# Side-chain preferences of a minibinder against FlgF

A lone tyrosine is the only aromatic residue in the main binding site on the flagellar basal-body rod protein FlgF. It sits on a helical surface where leucines and methionines mingle with polar side chains. A 64-residue minibinder lays two helices against this surface, and each round mutates the best design so far, called the parent sequence. All structures here are models, and every effect on binding is a prediction that no experiment has checked.

Target sequence: MQNAQLIGLSSQMALGRELEVIANNMANVTTTGFKARTTRFQEYLMPKASAETFRQPDRKLSYVIDAATPLDMEQGPIEPTGNPLNAAIRGEAFFAVQTPQGERYTRNGAFELNPQGQIVTSDGYAVLGDGGPIQIGQQETGLALGPDGTVSTNQGTRGRLRLVTFANPQGLTNAGGNLYSSNTPAQPAGPQGRIEPGALERSNVRPVLAMSRMLEVNRTYQIVSDTVSRLDSLRGQAIQRLADVGNA

Starting binder sequence: NDDAPNSPVSKRLRRMMRGLKKRHIGIPKKFVRLFRAMKKKGQLTDEMVSLLAQIEESLENLEA

Computed backbone of the complex, before any changes:
């Protein structure tokens, strides 16, 4: 059985999910350290829809499963801020933070000191060093970050930021608040773990590209919608004429 | 006959597609509000201003 509405629905669901990814990226165009999700959906034929899709004349209208939206690890622009608690990562590493749900990861290096003297994110999660949360005494001054993640004050070294990499960054999932969780173990970044002290990484969202893709999705959606409505109307007319002839 | 235009299956699918269309229009409208605000602040390039206008036109076409 062929059903243009089912194929159209599948296509519109795939376009709608692509639009959600685009919208989420654009909502984060000004979010520090944000990494865009790409819109490279695998064109994947559902078992039921696969049989119907093979009879479609234009594969561009076939539906796809939104299996994964790969994380785009391209470096965002690094902007100097002059704030000694700001850090930007150069390369593909992440900062590690401690949350109630466990260790999480972020590219957002906009750190603060809480009242207890711990280095925390803006949401209050402790930023992890190699030895755990980093503590700064209340009388300490001259807080500085080194390019290897070393945290120091006028009283000496206080720790080194825990910088990690992942063999498969595509296994990172959003854990809220611009934090990521991983299904695979974090690996130490090693000598390649570098930061730019006193700077922040901007979002890597490319707004012109995202806006252009949104426009394309909208236009494609309208074409699919119009095509399905026209085919459904023509089928209904044909079925009614056959019923009228049978009654005559 | 599930392929009939007035079958329960066909009616359900049309309702789902109408719902998807409403959501599909609503998501870009939030964008348009964000980018209109950025435009007033002079934060958009000429290319982004042109794309914003085309997105607005595409939404009007979808709503029609």
């Amino acid at each position: 059985m062929q059903n243009a509405q089912l194929i159209g629905l599948s296509s519109q669901m795939a376009l709608g999910r692509e639009l959600e990814v685009i919208a989420n990226n654009m909502a984060n165009v000004t979010t520090t350290g944000f990494k865009a999700r790409t819109t490279r959906f695998q064109e994947y034929l559902m078992p039921k829809a696969s049989a119907e899709t093979f009879r479609q004349p234009d594969r561009k209208l076939s539906y796809v499963i939104d299996a994964a939206t790969p994380l785009d690890m391209e470096q965002g622009p690094i902007e100097p801020t002059g704030n000694p608690l700001n850090a930007a990562i150069r390369g593909e590493a992440f900062f590690a933070v401690q949350t109630p749900q466990g260790e999480r990861y972020t590219r957002n290096g906009a750190f603060e000191l809480n009242p207890q003297g711990q280095i925390v994110t803006s949401d209050g999660y402790a930023v992890l060093g190699d030895g755990g949360p980093i503590q700064i005494g209340q009388q300490e001054t001259g807080l500085a970050l080194g390019p290897d993640g070393t945290v120091s004050t006028n009283q000496g070294t206080r720790g080194r930021l825990r910088l990690v990499t992942f063999a498969n960054p595509q296994g990172l999932t959003n854990a809220g608040g611009n934090l990521y969780s991983s299904n695979t173990p974090a690996q130490p970044a090693g000598p390649q773990g570098r930061i730019e002290p006193g700077a922040l990484e901007r979002s890597n969202v490319r707004p012109v590209l995202a806006m252009s893709r949104m426009l394309e999705v909208n236009r494609t959606y309208q074409i699919v919608s119009d095509t399905v409505s026209r085919l459904d109307s023509l089928r209904g007319q044909a079925i009614q004429r056959l019923a009228d002839v049978g009654n005559a | 006959n599930d392929d009939a235009p007035n079958s329960p299956v066909s009616k359900r699918l049309r309702r789902m597609m109408r719902g998807l269309k409403k959501r599909h229009i609503g998501i870009p409208k939030k964008f348009v509000r964000l980018f209109r605000a950025m435009k007033k602040k002079g934060q958009l390039t000429d290319e982004m201003v042109s794309l914003l206008a085309q997105i607005e036109e595409s939404l009007e076409n979808l709503e029609a």

## Round 1: S58T

S58, in binder helix 2, forms a hydrogen bond with target N218. Threonine in its place comes out ahead in the prediction. T58 keeps the bond and also packs against N218, while binder L62 loses its contact with that residue. The added methyl group probably improves the fit without sacrificing the hydroxyl. S58T is carried forward.

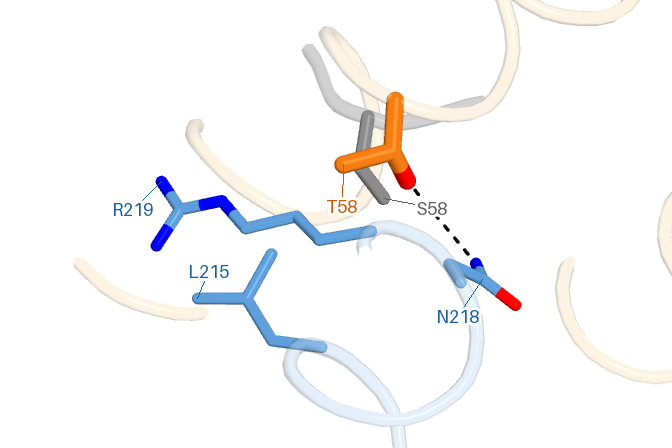
S58T beside target L215, N218 and R219, with the old side chain in gray, the new one in orange and target residues in blue. Dashes in these pictures mark polar contacts in a single prediction; some don't hold up in repeat predictions, and the text doesn't count them.

## Round 2: Q54D and I55V

In helix 2, Q54 rests on target L215 and hydrogen-bonds to R219, while I55 lies against target M211, M214 and L215. With both shortened, the variant comes out far behind in the prediction. The binder adopts another pose, and neither new residue keeps a stable contact. Lost reach may be responsible, even though aspartate could in principle pair with arginine, but the two effects cannot be separated.

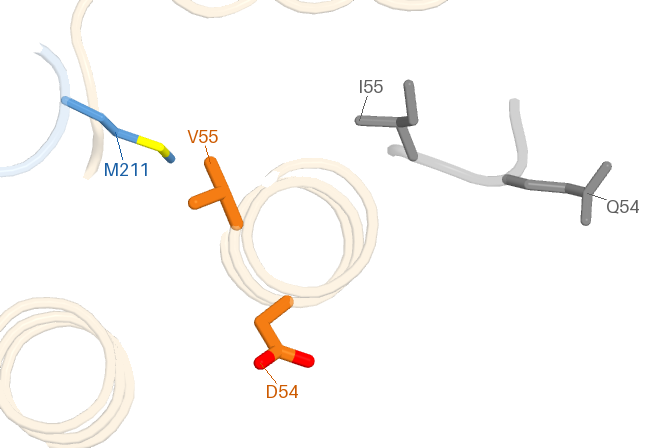
Q54D and I55V near target M211, with the parent binder superimposed on the variant's pose.

## Round 3: M17R and H24R

Two helix 1 residues become arginine: M17, which touches target L9 and V228, and H24, which touches target L15, L19 and Y221. The prediction puts this pair far behind the parent sequence, and no reliable pose emerges. Long, charged side chains plausibly suit these largely nonpolar patches poorly, though either mutation could be responsible.

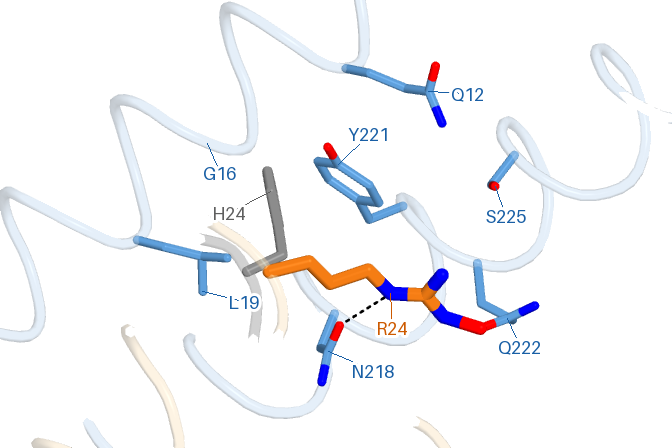
H24R among target Q12, G16, L19, N218, Y221, Q222 and S225.

## Round 4: R12M and L62M

R12 in helix 1 only grazes target R55 and P57, whereas L62 in helix 2 sits against target Y221 and Q222. Methionine at both positions leaves the design far behind in the prediction. The binder cannot be placed with confidence, so there are no new contacts to explain the loss or assign it to one mutation.

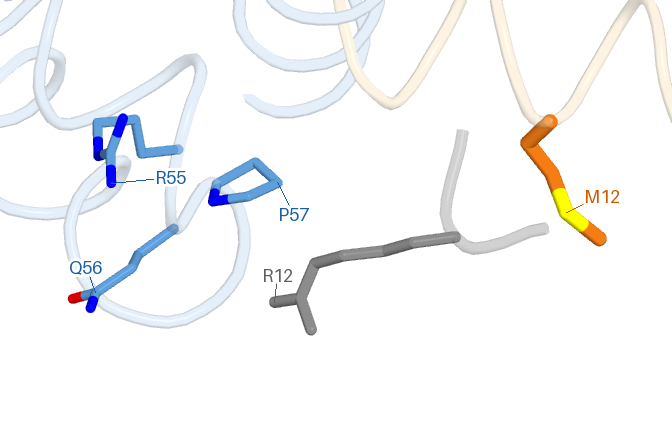
R12M near target R55, Q56 and P57, with the variant superimposed on the parent's pose.

## Round 5: L13Y and L51V

L13 in helix 1 contacts target L6, and L51 in helix 2 contacts target V208 and M211. Enlarging the first and shortening the second gives a design predicted to be about level with the parent sequence, which is retained. Y13 reaches target Q5, L9 and F54, while V51 keeps only M211. Binder M17 gains target Q12, but I55 loses target M214 and T58 loses its hydrogen bond. These gains and losses may offset each other.

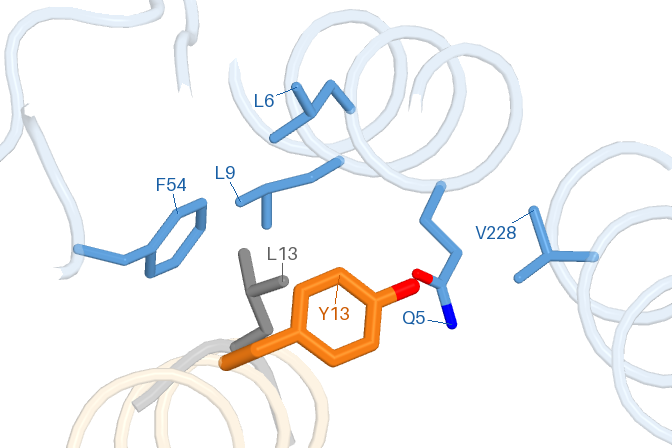
L13Y with target Q5, L6, L9, F54 and V228.

## Round 6: R12E and L62V

This pair reverses the charge of binder R12, at the fringe of target R55 and P57, and shortens L62 where it meets target Y221 and Q222. In the prediction it finishes far behind, with no dependable pose. Valine may reach the tyrosine less well and is less suited to a helix than leucine, but the charge reversal could also contribute.

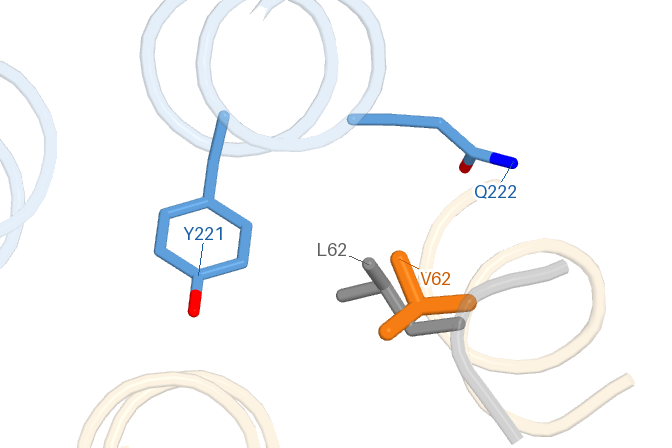
L62V beside target Y221 and Q222.

## Round 7: L62Q

Here binder L62 changes alone, exchanging the hydrocarbon that touches target Y221 and Q222 for a polar amide. The variant comes out far behind in the prediction. The pose shifts, and Q62 has no lasting contact with the target. This suggests that leucine's nonpolar shape helps seat the end of helix 2, a reading consistent with the paired methionine and valine mutations.

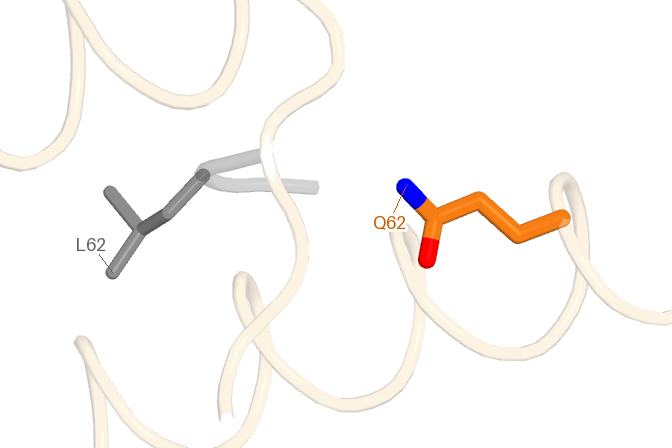
L62Q, with the parent binder superimposed on the variant's pose and no target residue near enough to draw.

## Round 8: H24K

Lysine replaces binder H24, whose ring lies against target L15, L19 and Y221. This single mutation lands far behind in the prediction. The binder sits differently, and K24 finds no stable partner. A flexible, charged chain appears to be a poor substitute for a compact ring here, as may also be true of arginine.

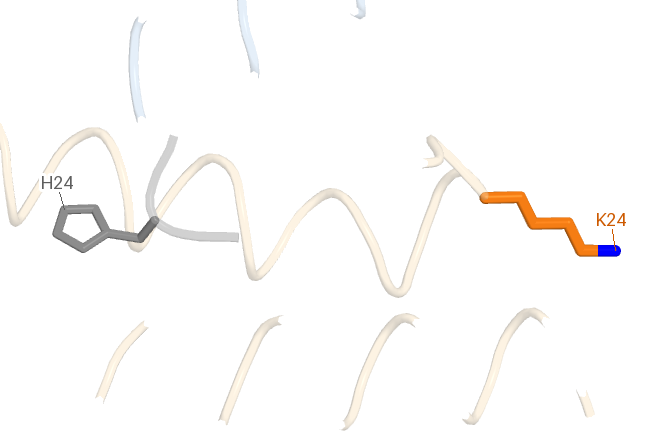
H24K, with the parent binder overlaid on the variant's pose and no target residue within drawing range.

## Round 9: A4E and L59I

A4, in the binder's opening loop, brushes target R235, and L59 in helix 2 makes only glancing contact with target N218. The double mutant comes out roughly even in the prediction and is not kept. E4 remains marginal to R235 despite their opposite charges, and I59 makes no consistent contact. Elsewhere, binder M16 gains target F54 and H24 gains a backbone hydrogen bond with N218. Both mutated positions seem peripheral.

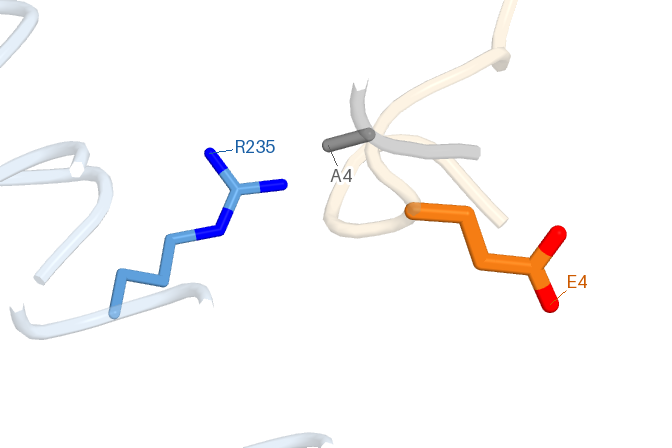
A4E near target R235, with the parent binder superimposed on the variant's pose.

## Round 10: L51F

Binder L51, which lies against target V208 and M211, becomes phenylalanine. The prediction places the variant far behind. The pose changes, and F51 touches only M211. Valine also loses V208, yet its design holds level in round 5, so the ring's bulk is a likelier cause than the missing contact alone.

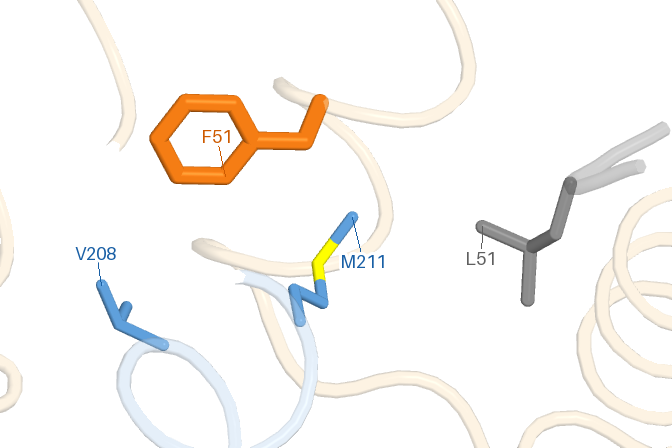
L51F with target V208 and M211, the parent binder overlaid on the variant's pose.

## Round 11: H24W

Tryptophan puts a larger ring where binder H24 meets target L15, L19 and Y221. It comes out far behind in the prediction. W24 keeps those neighbors and adds target G16, V217 and N218, but binder M17 loses target L9 and P28 loses target M214. The large side chain may win local contacts at the expense of packing along the rest of helix 1.

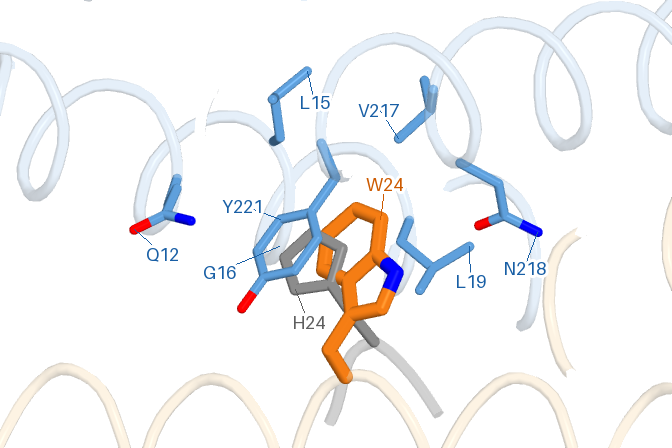
H24W among target Q12, L15, G16, L19, V217, N218 and Y221.

## Round 12: T58R

Binder T58 both touches and hydrogen-bonds to target N218. With arginine there, the design falls far behind in the prediction, and its placement is uncertain. Since serine and threonine both bond to N218, the position probably calls for a short hydroxyl side chain. The parent sequence still carries only S58T.

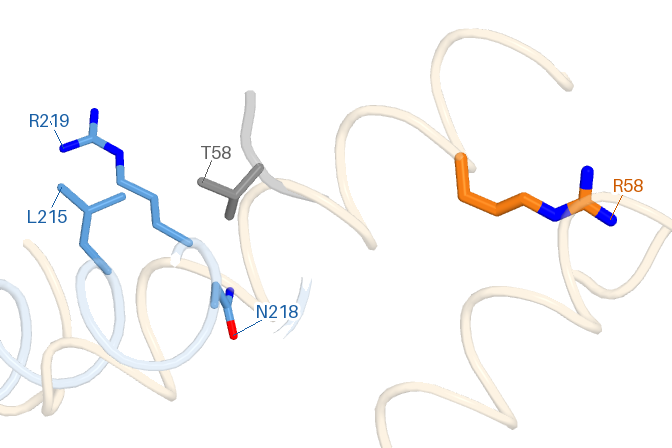
T58R near target L215, N218 and R219, with the variant overlaid on the parent's pose.

## Round 13: P28T

P28 lies within binder helix 1, against target L19 and M214. Its replacement by threonine comes out ahead in the prediction. T28 trades that packing for a hydrogen bond to target N218, and binder L62 regains contact with the same asparagine. The benefit may come from the new bond, from restoring the backbone amide hydrogen that proline lacks, or from both. P28T joins the parent sequence.

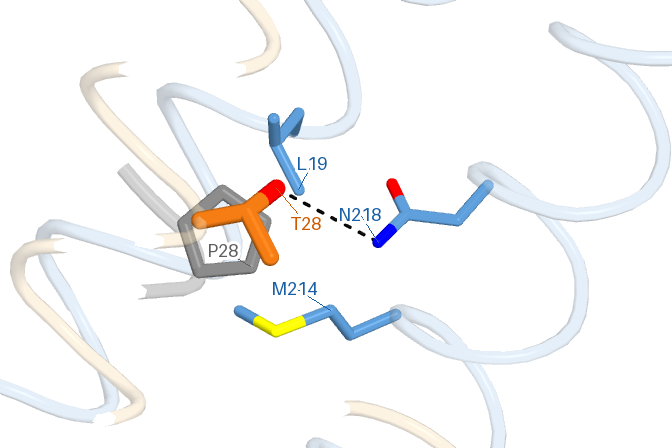
P28T with target L19, M214 and N218.

## Round 14: H24I

In the updated parent sequence, H24 touches target L19 and Y221 and hydrogen-bonds to N218. Isoleucine comes out behind in the prediction, so histidine stays. I24 contacts target G16, L19 and Y221, but its side chain cannot form a hydrogen bond. Binder L13 gains target F54 and T28 gains target M214, while L62 loses N218. Nonpolar packing apparently replaces only part of what histidine supplies.

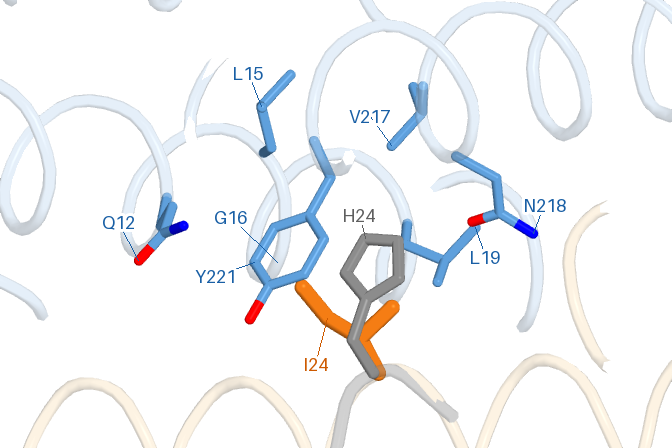
H24I among target Q12, L15, G16, L19, V217, N218 and Y221.

## Round 15: F31V and F35L

Both phenylalanines in helix 1 touch target M26, with F31 also meeting target M214 and F35 meeting target M211. The smaller aliphatic pair comes out ahead in the prediction, and both mutations are kept. V31 contacts target A23 and M214, and L35 retains M211. Binder T28, L34 and M38 gain contacts with target M214, M26 and V29, respectively. Reduced bulk may let the helix settle more closely, although neither mutation can be credited alone.

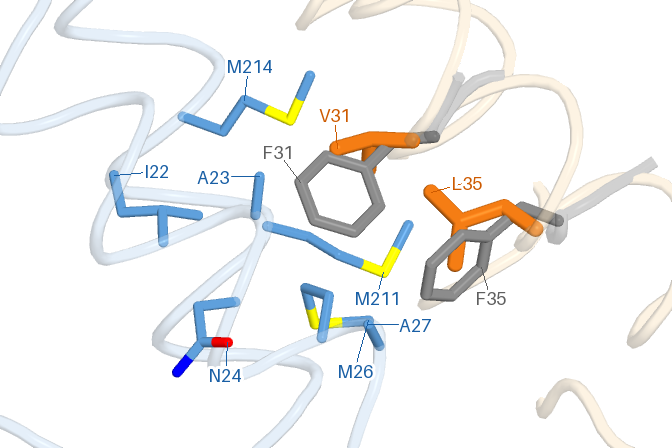
F31V and F35L with target I22, A23, N24, M26, A27, M211 and M214.

## The combined design: P28T, F31V, F35L and S58T

The best design of the series is the round 15 variant, which carries these four mutations. It comes out far ahead of the starting binder in the prediction, and its interface is modeled with confidence.

Final binder sequence: NDDAPNSPVSKRLRRMMRGLKKRHIGITKKVVRLLRAMKKKGQLTDEMVSLLAQIEETLENLEA

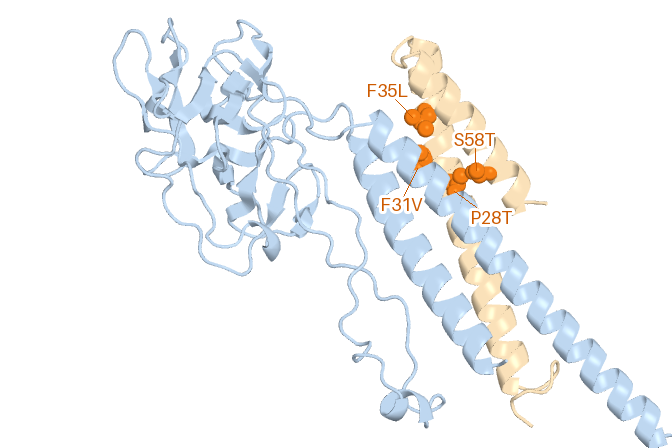
The whole final complex, with the target in pale blue, the binder in pale orange and the side chains that differ from the start as orange spheres.

## What the predictions favor against FlgF

The predictions favor compact hydrogen-bonding side chains around target N218, supplied by binder H24, T28 and T58. At position 24, histidine combines that bond with packing against target L15, L19 and Y221, and is preferred to lysine, tryptophan and isoleucine.

Around this polar center, the models favor aliphatic residues of moderate size. Binder V31, L35, L51 and I55 cover the surface formed by target A23, V208, M211, M214 and L215, and leucine is preferred at binder position 62. The final model also keeps binder M17 against target L9 and V228, Q54 bonded to target R219, and salt bridges from R14 and R23 to target D232 and E20, though no round isolates their contributions.

The predictions argue against long, charged side chains at binder positions 24 and 58, bulky aromatic rings at 24 and 51, glutamine at 62, and shortening 54 and 55 together. They favor side chains that fit while leaving both helices seated, even over larger ones that touch more of the target.